# Antibody design against a Sel1 repeat protein

An arginine projects from the middle of the site, with a phenylalanine and a tryptophan one helical turn to one side and a histidine to the other. It belongs to the target, a Sel1 repeat family protein from Eubacteriales, and the binder was an antibody Fv. All structures and outcomes here were predicted by computation, and none was checked by experiment.

Target sequence, possibly one domain of the protein: MPYLKGLGVCQDFERAAFWTERAARHGDWDAQYNLGTFYEQGIGVTADLEQAKLWYQAAARQGHTLAQQKCEALFPDHSRETE

Starting antibody: VH: QVQLPESGPRLVKPSETLSLTCSVSGESISSNSYYWTWIRQHPGKGLEWIGNIYASGKTSYSPSLKTRLTISIDTSKNQFYLRLNSATAADTAVYYCARDAAQDPSGRLHFPGLDVWGQGTTVTVSS VL: DIVMTQSPLSLPVTPGEPASISCRSSQSLVSSFGYNLLDWYLQKPGQSPQLLIYLASSRFSGVPDRFSGSGSGTYFTLKISRVEAEDVGVYYCMQDFQIPLTFGQGTKVEIK

Structure prediction before any mutation:
């Protein structure tokens, strides 16, 4: 969404979302988990379970416990994605 | 004013370890605001990102260098380091340290980018 | 890895004239929240690179307004409205979408 560039947006969420995504792309497993929840719940983005899965799996591969639980609960057939 | 001078040996023999130090002044390296970054520039070629380190010690490495690469940080000395094992002539380059924004400092709305660079140090890998 | 391709690689200019440099990425640089994660850097002769533009179109502090960035997705442009002698050097685009961060090959701008 272009809200971070425009007037009338919720500044606290839009700032947090921008830096959360940047941290996730740089490998921060807490940020990866949080970005997964944004996609699962449609927070700031259109809900997208495939994107949520990708981010949860990235965090889970690094040992993030809650992300591992999410992968097991929501995507049992695909909790082990692509080697 | 923030400065990031690089230091270390300018000549490295093949198969030895290339080791560099970035000394940060003008701010604390323990801040959550930046990834502390190594970038190199090969003779006659462009820029290559090597990797970075966050204050917690967490690193991200270029896949092409990952097996030989260690980046470390010492917050008590306000320094971060590059080690590249098994040096070859292909590692001859100007090496830069730089900082890259990790989060929005103090509520400002922008600033992703490598906004402060060191002056660069030339390392030659040769017999 | 995301491949960044610049054009042209060499750009001789006459002072006072406009200049334009393009940068293409091998995949979209648009973030989940709509940002184009593309920077422009200038390396003046004998100097370290310096940040000019971030997020495709935002000028970094102290950068003259004759520099402007534009573009979205996979195609980006840096424009200099009136080239000055101090603008010579090598211009690089860089993607900040994913690690490893990658640069274009550089565009050498020089006075002809």

Numbering is sequential along each chain. In the starting model, that arginine, target Arg22, formed salt bridges with heavy-chain Asp100 and light-chain Asp96. CDR-H3 lay over target Arg15 and Trp19, while the light chain met target Phe18, Glu21 and Arg25. Each candidate was made from, and compared with, the best design so far.

1. Heavy-chain Asp100→Phe + Gly107→Tyr was predicted to bind worse. Phe100 rested against target Arg22 and His26 but could not form the salt bridge, and Tyr107 traded a backbone hydrogen bond to target Arg15 for packing. Aromatic contact was probably poor compensation for polar bonds to these arginines.

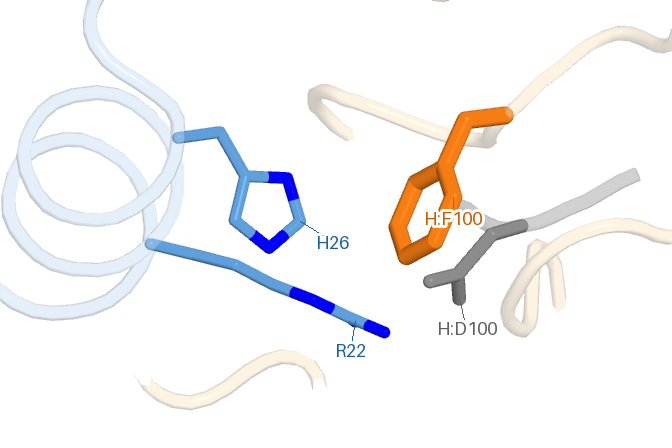
Heavy-chain Asp100→Phe beside target Arg22 and His26, with the old side chain gray, the new one orange and target residues blue. Here and below, any dashes link polar atoms that lie close in one sampled model; the description keeps to bonds found in a majority of the models.

2. Heavy-chain Ala101→Ser + Asp104→Glu + Gly107→Asn was predicted to be tolerated, without gain, and was not kept. Ser101 preserved alanine's contacts. Glu104 retained the salt bridge to target Arg15 and added a hydrogen bond to target Trp19, while Asn107 lost the backbone bond to that arginine. The differences may have cancelled.

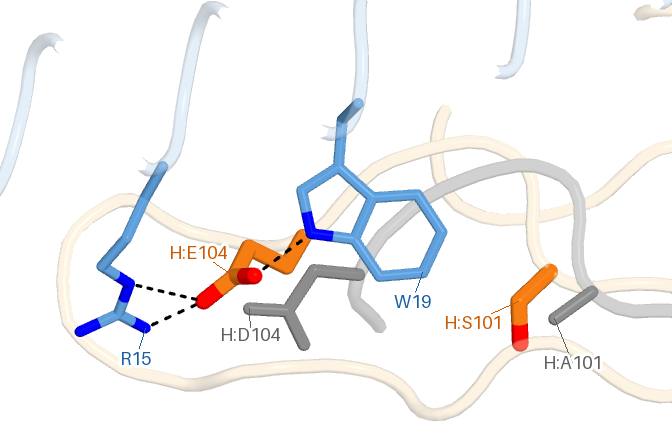
Heavy-chain Asp104→Glu + Ala101→Ser with target Arg15 and Trp19.

3. With heavy-chain Gln103→Val + light-chain Ser31→Lys + light-chain Leu55→Ala, predicted binding was far weaker. The original residues had packed against target Trp19, hydrogen-bonded to Glu21 and covered Phe18, respectively. The candidate could not be placed reliably, so its contacts offered no explanation.

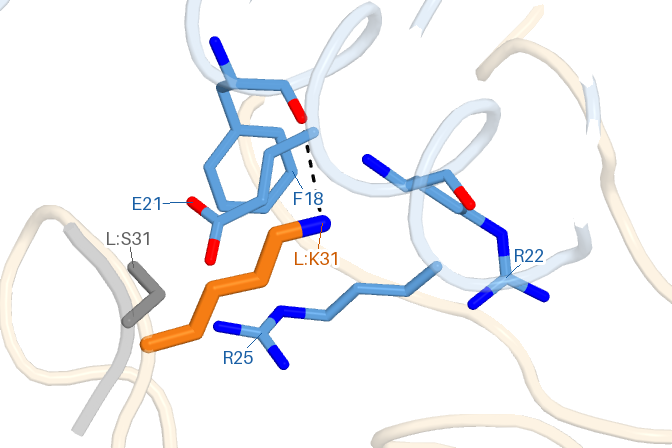
Light-chain Ser31→Lys with target Phe18, Glu21, Arg22 and Arg25.

4. Heavy-chain Ala101→Met + light-chain Phe33→Leu left predicted binding about the same and was not carried forward. Met101 still touched target Trp19 and bonded to Arg22 through its backbone, which needs no particular side chain. Leu33 left the target patch around Ala17, Leu35 and Val45 for Phe18, exchanging one hydrophobic surface for another.

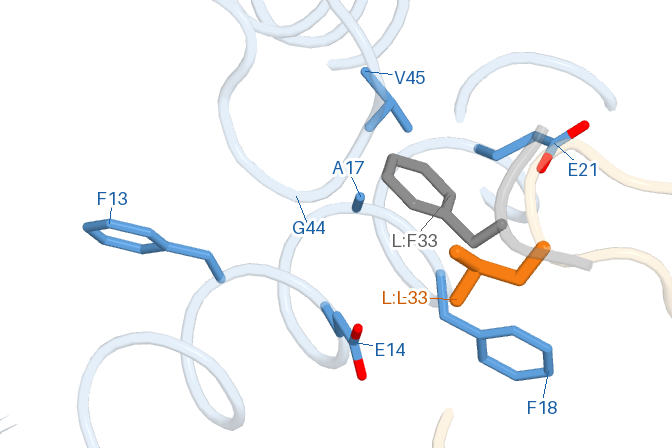
Light-chain Phe33→Leu among target Ala17, Phe18, Glu21, Gly44 and Val45.

5. Heavy-chain Ser60→Lys + light-chain Ser31→Glu + light-chain Ser32→Phe underperformed in silico. The serines had hydrogen-bonded to the target: Ser60 to the His26 backbone, Ser31 to Glu21, and Ser32 to Glu21 and Tyr39. No dependable pose emerged, although losing those hydroxyls and putting an acid near Glu21 were plausible costs.

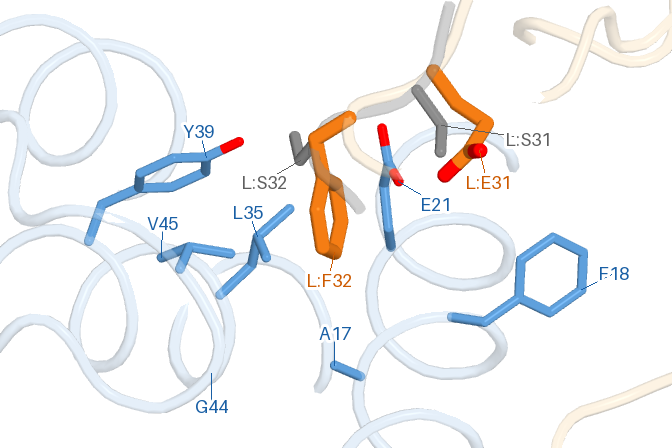
Light-chain Ser32→Phe + Ser31→Glu with target Phe18, Glu21 and Tyr39.

6. Heavy-chain Tyr54→Asp + Gln103→Tyr was predicted to be advantageous and became the best design so far. Tyr103 lay against target Trp19 as glutamine had, perhaps matching the indole better with its ring. Position 54 made no consistent contact before or after. Heavy-chain Pro112 gained contact with target Arg22 and light-chain Leu101 with target His26, while heavy-chain Asp104 left the tryptophan. Neither change was tested alone.

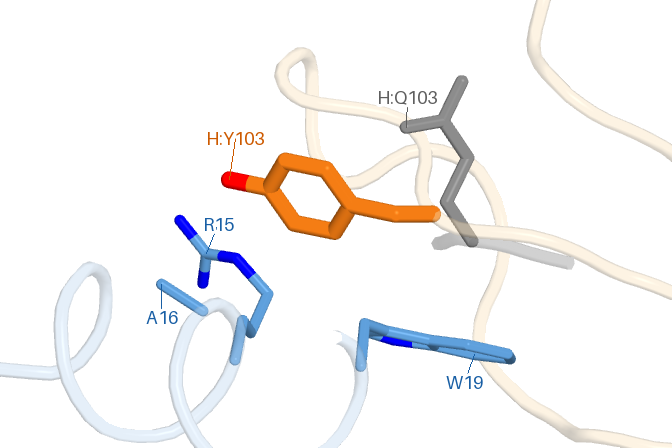
Heavy-chain Gln103→Tyr beside target Arg15, Ala16 and Trp19.

7. Heavy-chain Ala101→Glu + His110→Met was inferior by the score. Glu101 kept alanine's contacts, and Met110 reached target Phe18 and Trp19 where histidine had hardly engaged. However, the antibody shifted, heavy-chain Pro112 lost both rings, and light-chain Ser31 lost its bond to target Glu21. The new packing may simply have displaced the old.

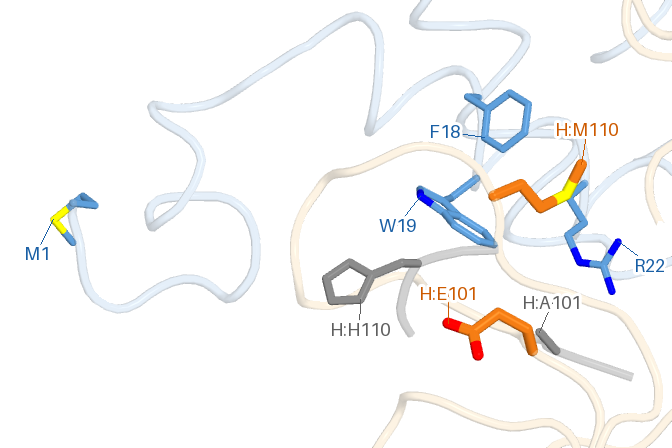
Heavy-chain Ala101→Glu + His110→Met with target Phe18, Trp19 and Arg22.

8. Heavy-chain Phe111→Met + light-chain Leu37→Phe was predicted to be damaging. Position 111 only grazed target Trp19 in either form, while Phe37 packed against target Phe18 and Arg25, more than leucine had managed. These contacts did not account for the decline.

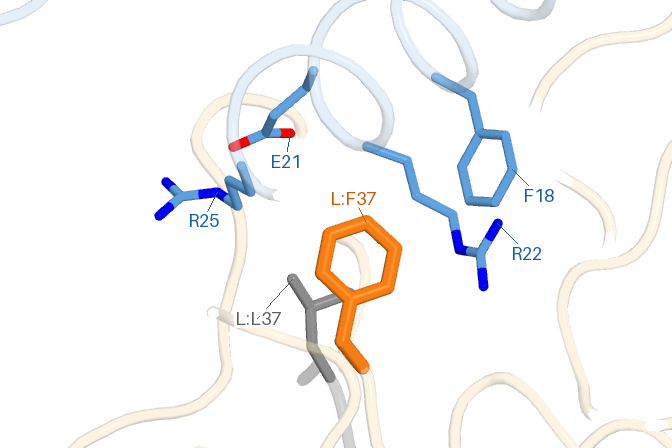
Light-chain Leu37→Phe with target Phe18, Glu21, Arg22 and Arg25.

9. Heavy-chain Ala55→Pro + light-chain Phe33→Leu + light-chain Ile99→Ala outperformed the best design so far in silico and replaced it. Leu33 settled on target Glu14, Ala17 and Phe18, giving up phenylalanine's broader patch. Ala99 stayed against target His26 and added a bond between its backbone and that of target Arg25. Position 55 still made no stable contact, but nearby heavy-chain Lys58 now met target Trp29 and Asp30, and heavy-chain Tyr35 hydrogen-bonded to target Asp28. These gains apparently outweighed lost light-chain serine bonds to target Glu21 and Tyr39, though no single change could be credited.

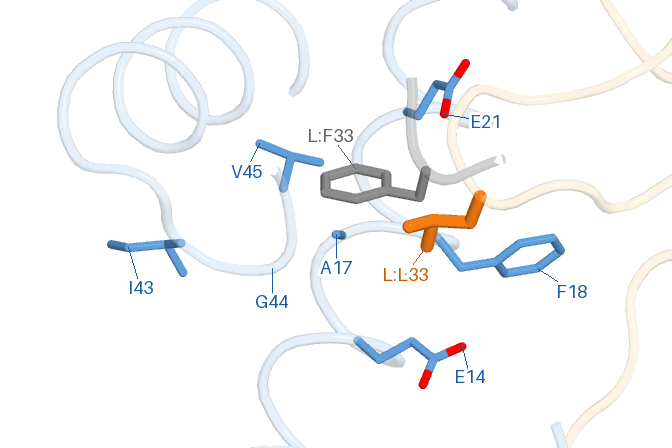
Light-chain Phe33→Leu with target Glu14, Ala17, Phe18 and Val45.

10. Heavy-chain Tyr35→Gly + Gly107→Ala + Pro112→Ala was predicted to bind far worse. Tyr35 had bonded to target Asp28 and Pro112 had sat against target Trp19 and Arg22, whereas Gly107 was marginal. The new pose was too uncertain to read, but removing both rings plausibly cost contact and loop rigidity.

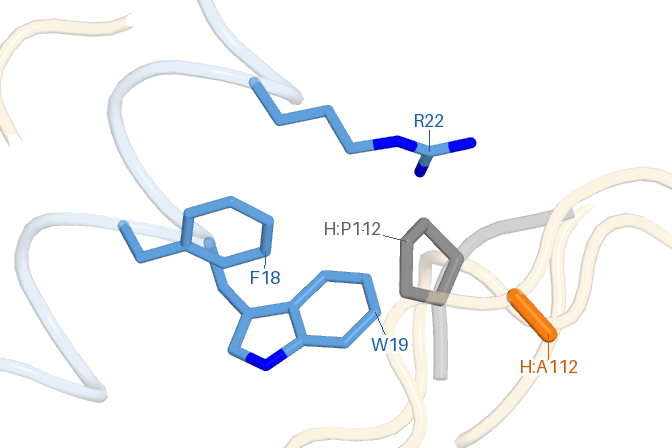
Heavy-chain Pro112→Ala, laid onto the earlier design's pose, with target Phe18, Trp19 and Arg22.

11. For heavy-chain Ser60→Ile + heavy-chain Tyr103→His + light-chain Leu101→Tyr, predicted binding was much weaker. Ile60 replaced a hydrogen bond to the target His26 backbone with packing, while Tyr101 went from packing on that histidine to hydrogen-bonding with it. His103 kept target Trp19 but lost Arg15 and Ala16. The antibody moved and shed contacts with target Asp28 and Trp29, possibly because larger residues crowded His26.

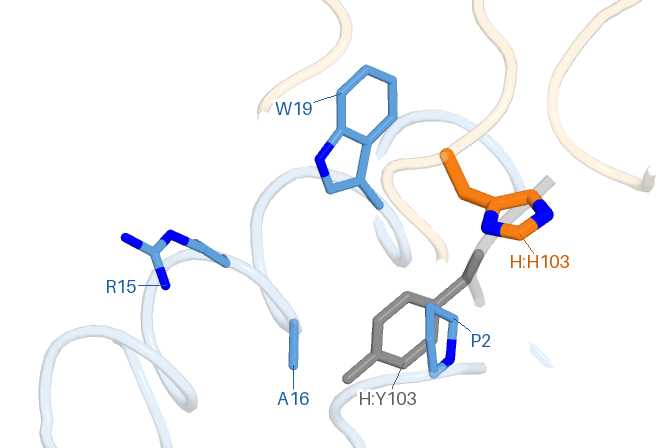
Heavy-chain Tyr103→His with target Arg15, Ala16 and Trp19.

12. Heavy-chain Lys58→Ala + light-chain Ser31→Gln + light-chain Leu101→Met underperformed in silico. Alanine lost lysine's salt bridges to target Asp28 and Asp30 and its packing on Trp29, and the pose changed. Gln31 gained contacts with target Phe18 and Glu21, and Met101 stayed on target His26. Releasing the acidic patch seemed the likeliest cost.

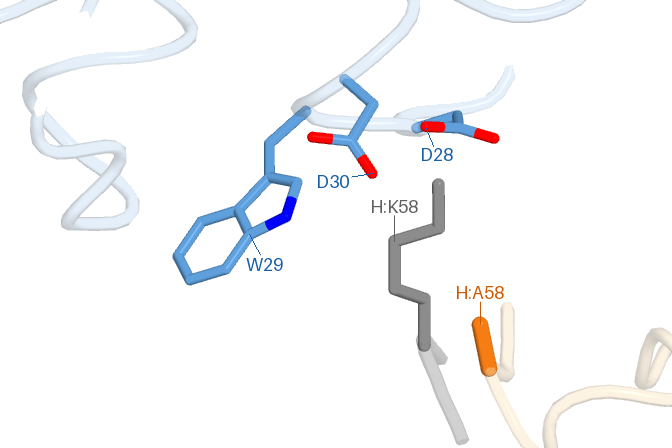
Heavy-chain Lys58→Ala beside target Asp28, Trp29 and Asp30.

13. Light-chain Ser32→Tyr + Leu33→Pro was far inferior by the score. Tyr32 gave up serine's side-chain bond to target Glu21 and spread over Glu14, Ala17, Gly44 and Val45, while Pro33 lost leucine's packing. The antibody repositioned, weakening its heavy-chain contacts with target Asp28 through Asp30, which suggested that the two ends of the interface were coupled.

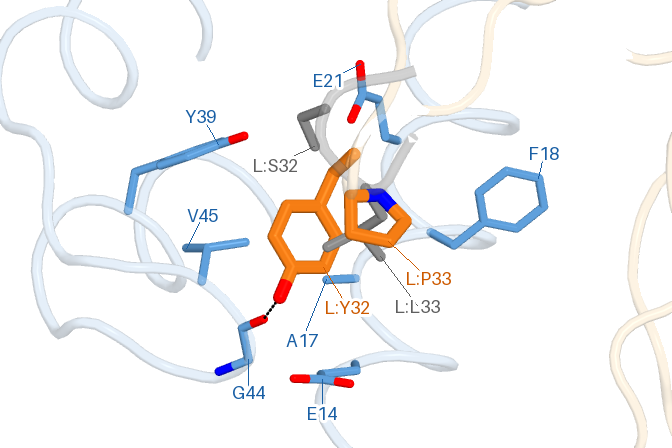
Light-chain Ser32→Tyr + Leu33→Pro with target Glu14, Ala17, Glu21, Gly44 and Val45.

14. Heavy-chain Asp100→Gln + light-chain Tyr35→Trp + light-chain Phe97→Tyr was predicted to be severely damaging. Trp35 remained on target Phe18, and Tyr97 added a hydrogen bond to target Arg25. Neutral Gln100 lost the salt bridge to target Arg22, and contacts with Asp28 and Trp29 also went. Together with the first candidate, this pointed to a need for the charge, without isolating it.

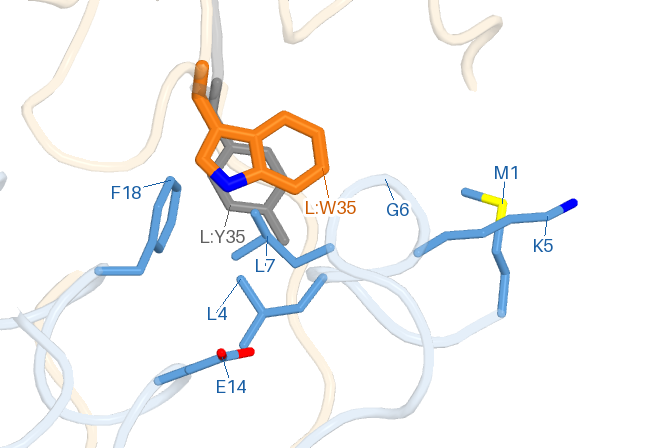
Light-chain Tyr35→Trp with target Leu4, Glu14 and Phe18.

15. Heavy-chain Gly107→Asp + heavy-chain Arg108→His + light-chain Leu37→Arg was predicted to bind much worse. Asp107 gained a backbone bond to target Arg15, and position 108 stayed peripheral. Arg37 kept leucine's contact with target Phe18 and paired with Glu21, but brought positive charge close to target Arg22. That repulsion may have outweighed the new salt bridge.

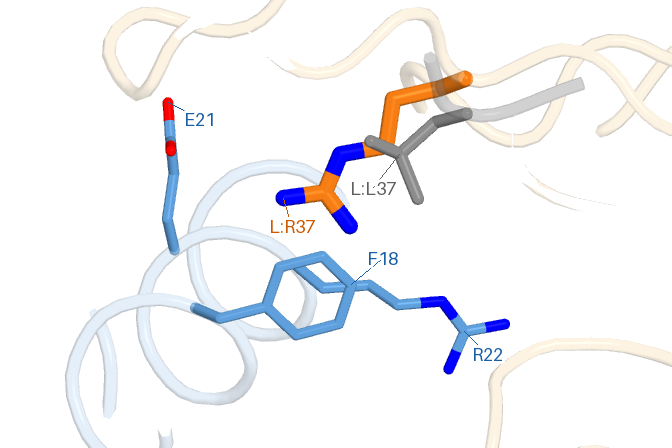
Light-chain Leu37→Arg beside target Phe18, Glu21 and Arg22.

The ninth candidate was the best overall, carrying heavy-chain Tyr54→Asp + Ala55→Pro + Gln103→Tyr and light-chain Phe33→Leu + Ile99→Ala. It was predicted to bind far better than the start, with moderate confidence in the modelled interface.

Final antibody: VH: QVQLPESGPRLVKPSETLSLTCSVSGESISSNSYYWTWIRQHPGKGLEWIGNIDPSGKTSYSPSLKTRLTISIDTSKNQFYLRLNSATAADTAVYYCARDAAYDPSGRLHFPGLDVWGQGTTVTVSS VL: DIVMTQSPLSLPVTPGEPASISCRSSQSLVSSLGYNLLDWYLQKPGQSPQLLIYLASSRFSGVPDRFSGSGSGTYFTLKISRVEAEDVGVYYCMQDFQAPLTFGQGTKVEIK

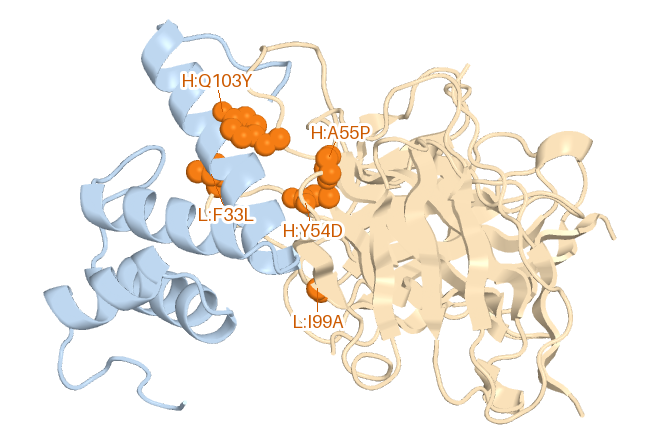
The final complex, with the target pale blue, the antibody pale orange and side chains that differ from the start as orange spheres.

The predictions favored acids at heavy-chain 100 and light-chain 96 around target Arg22, with heavy-chain Lys58 and Tyr35 facing the acidic patch around target Asp28. They favored covering target Trp19 with the rings of heavy-chain Tyr103 and Pro112, and target Phe18 with light-chain Leu33, Tyr35, Leu37 and Leu55. Small hydrogen-bonding residues suited light-chain 32, beside target Glu21, and heavy-chain 60, beside target His26, while light-chain Ala99 met the target Arg25 backbone. Because changes came in groups, these preferences remained inferences. The models argued against neutralizing heavy-chain Asp100, placing positive charge near target Arg22, crowding target His26, and adding local contacts at the expense of those with target Asp28 through Asp30.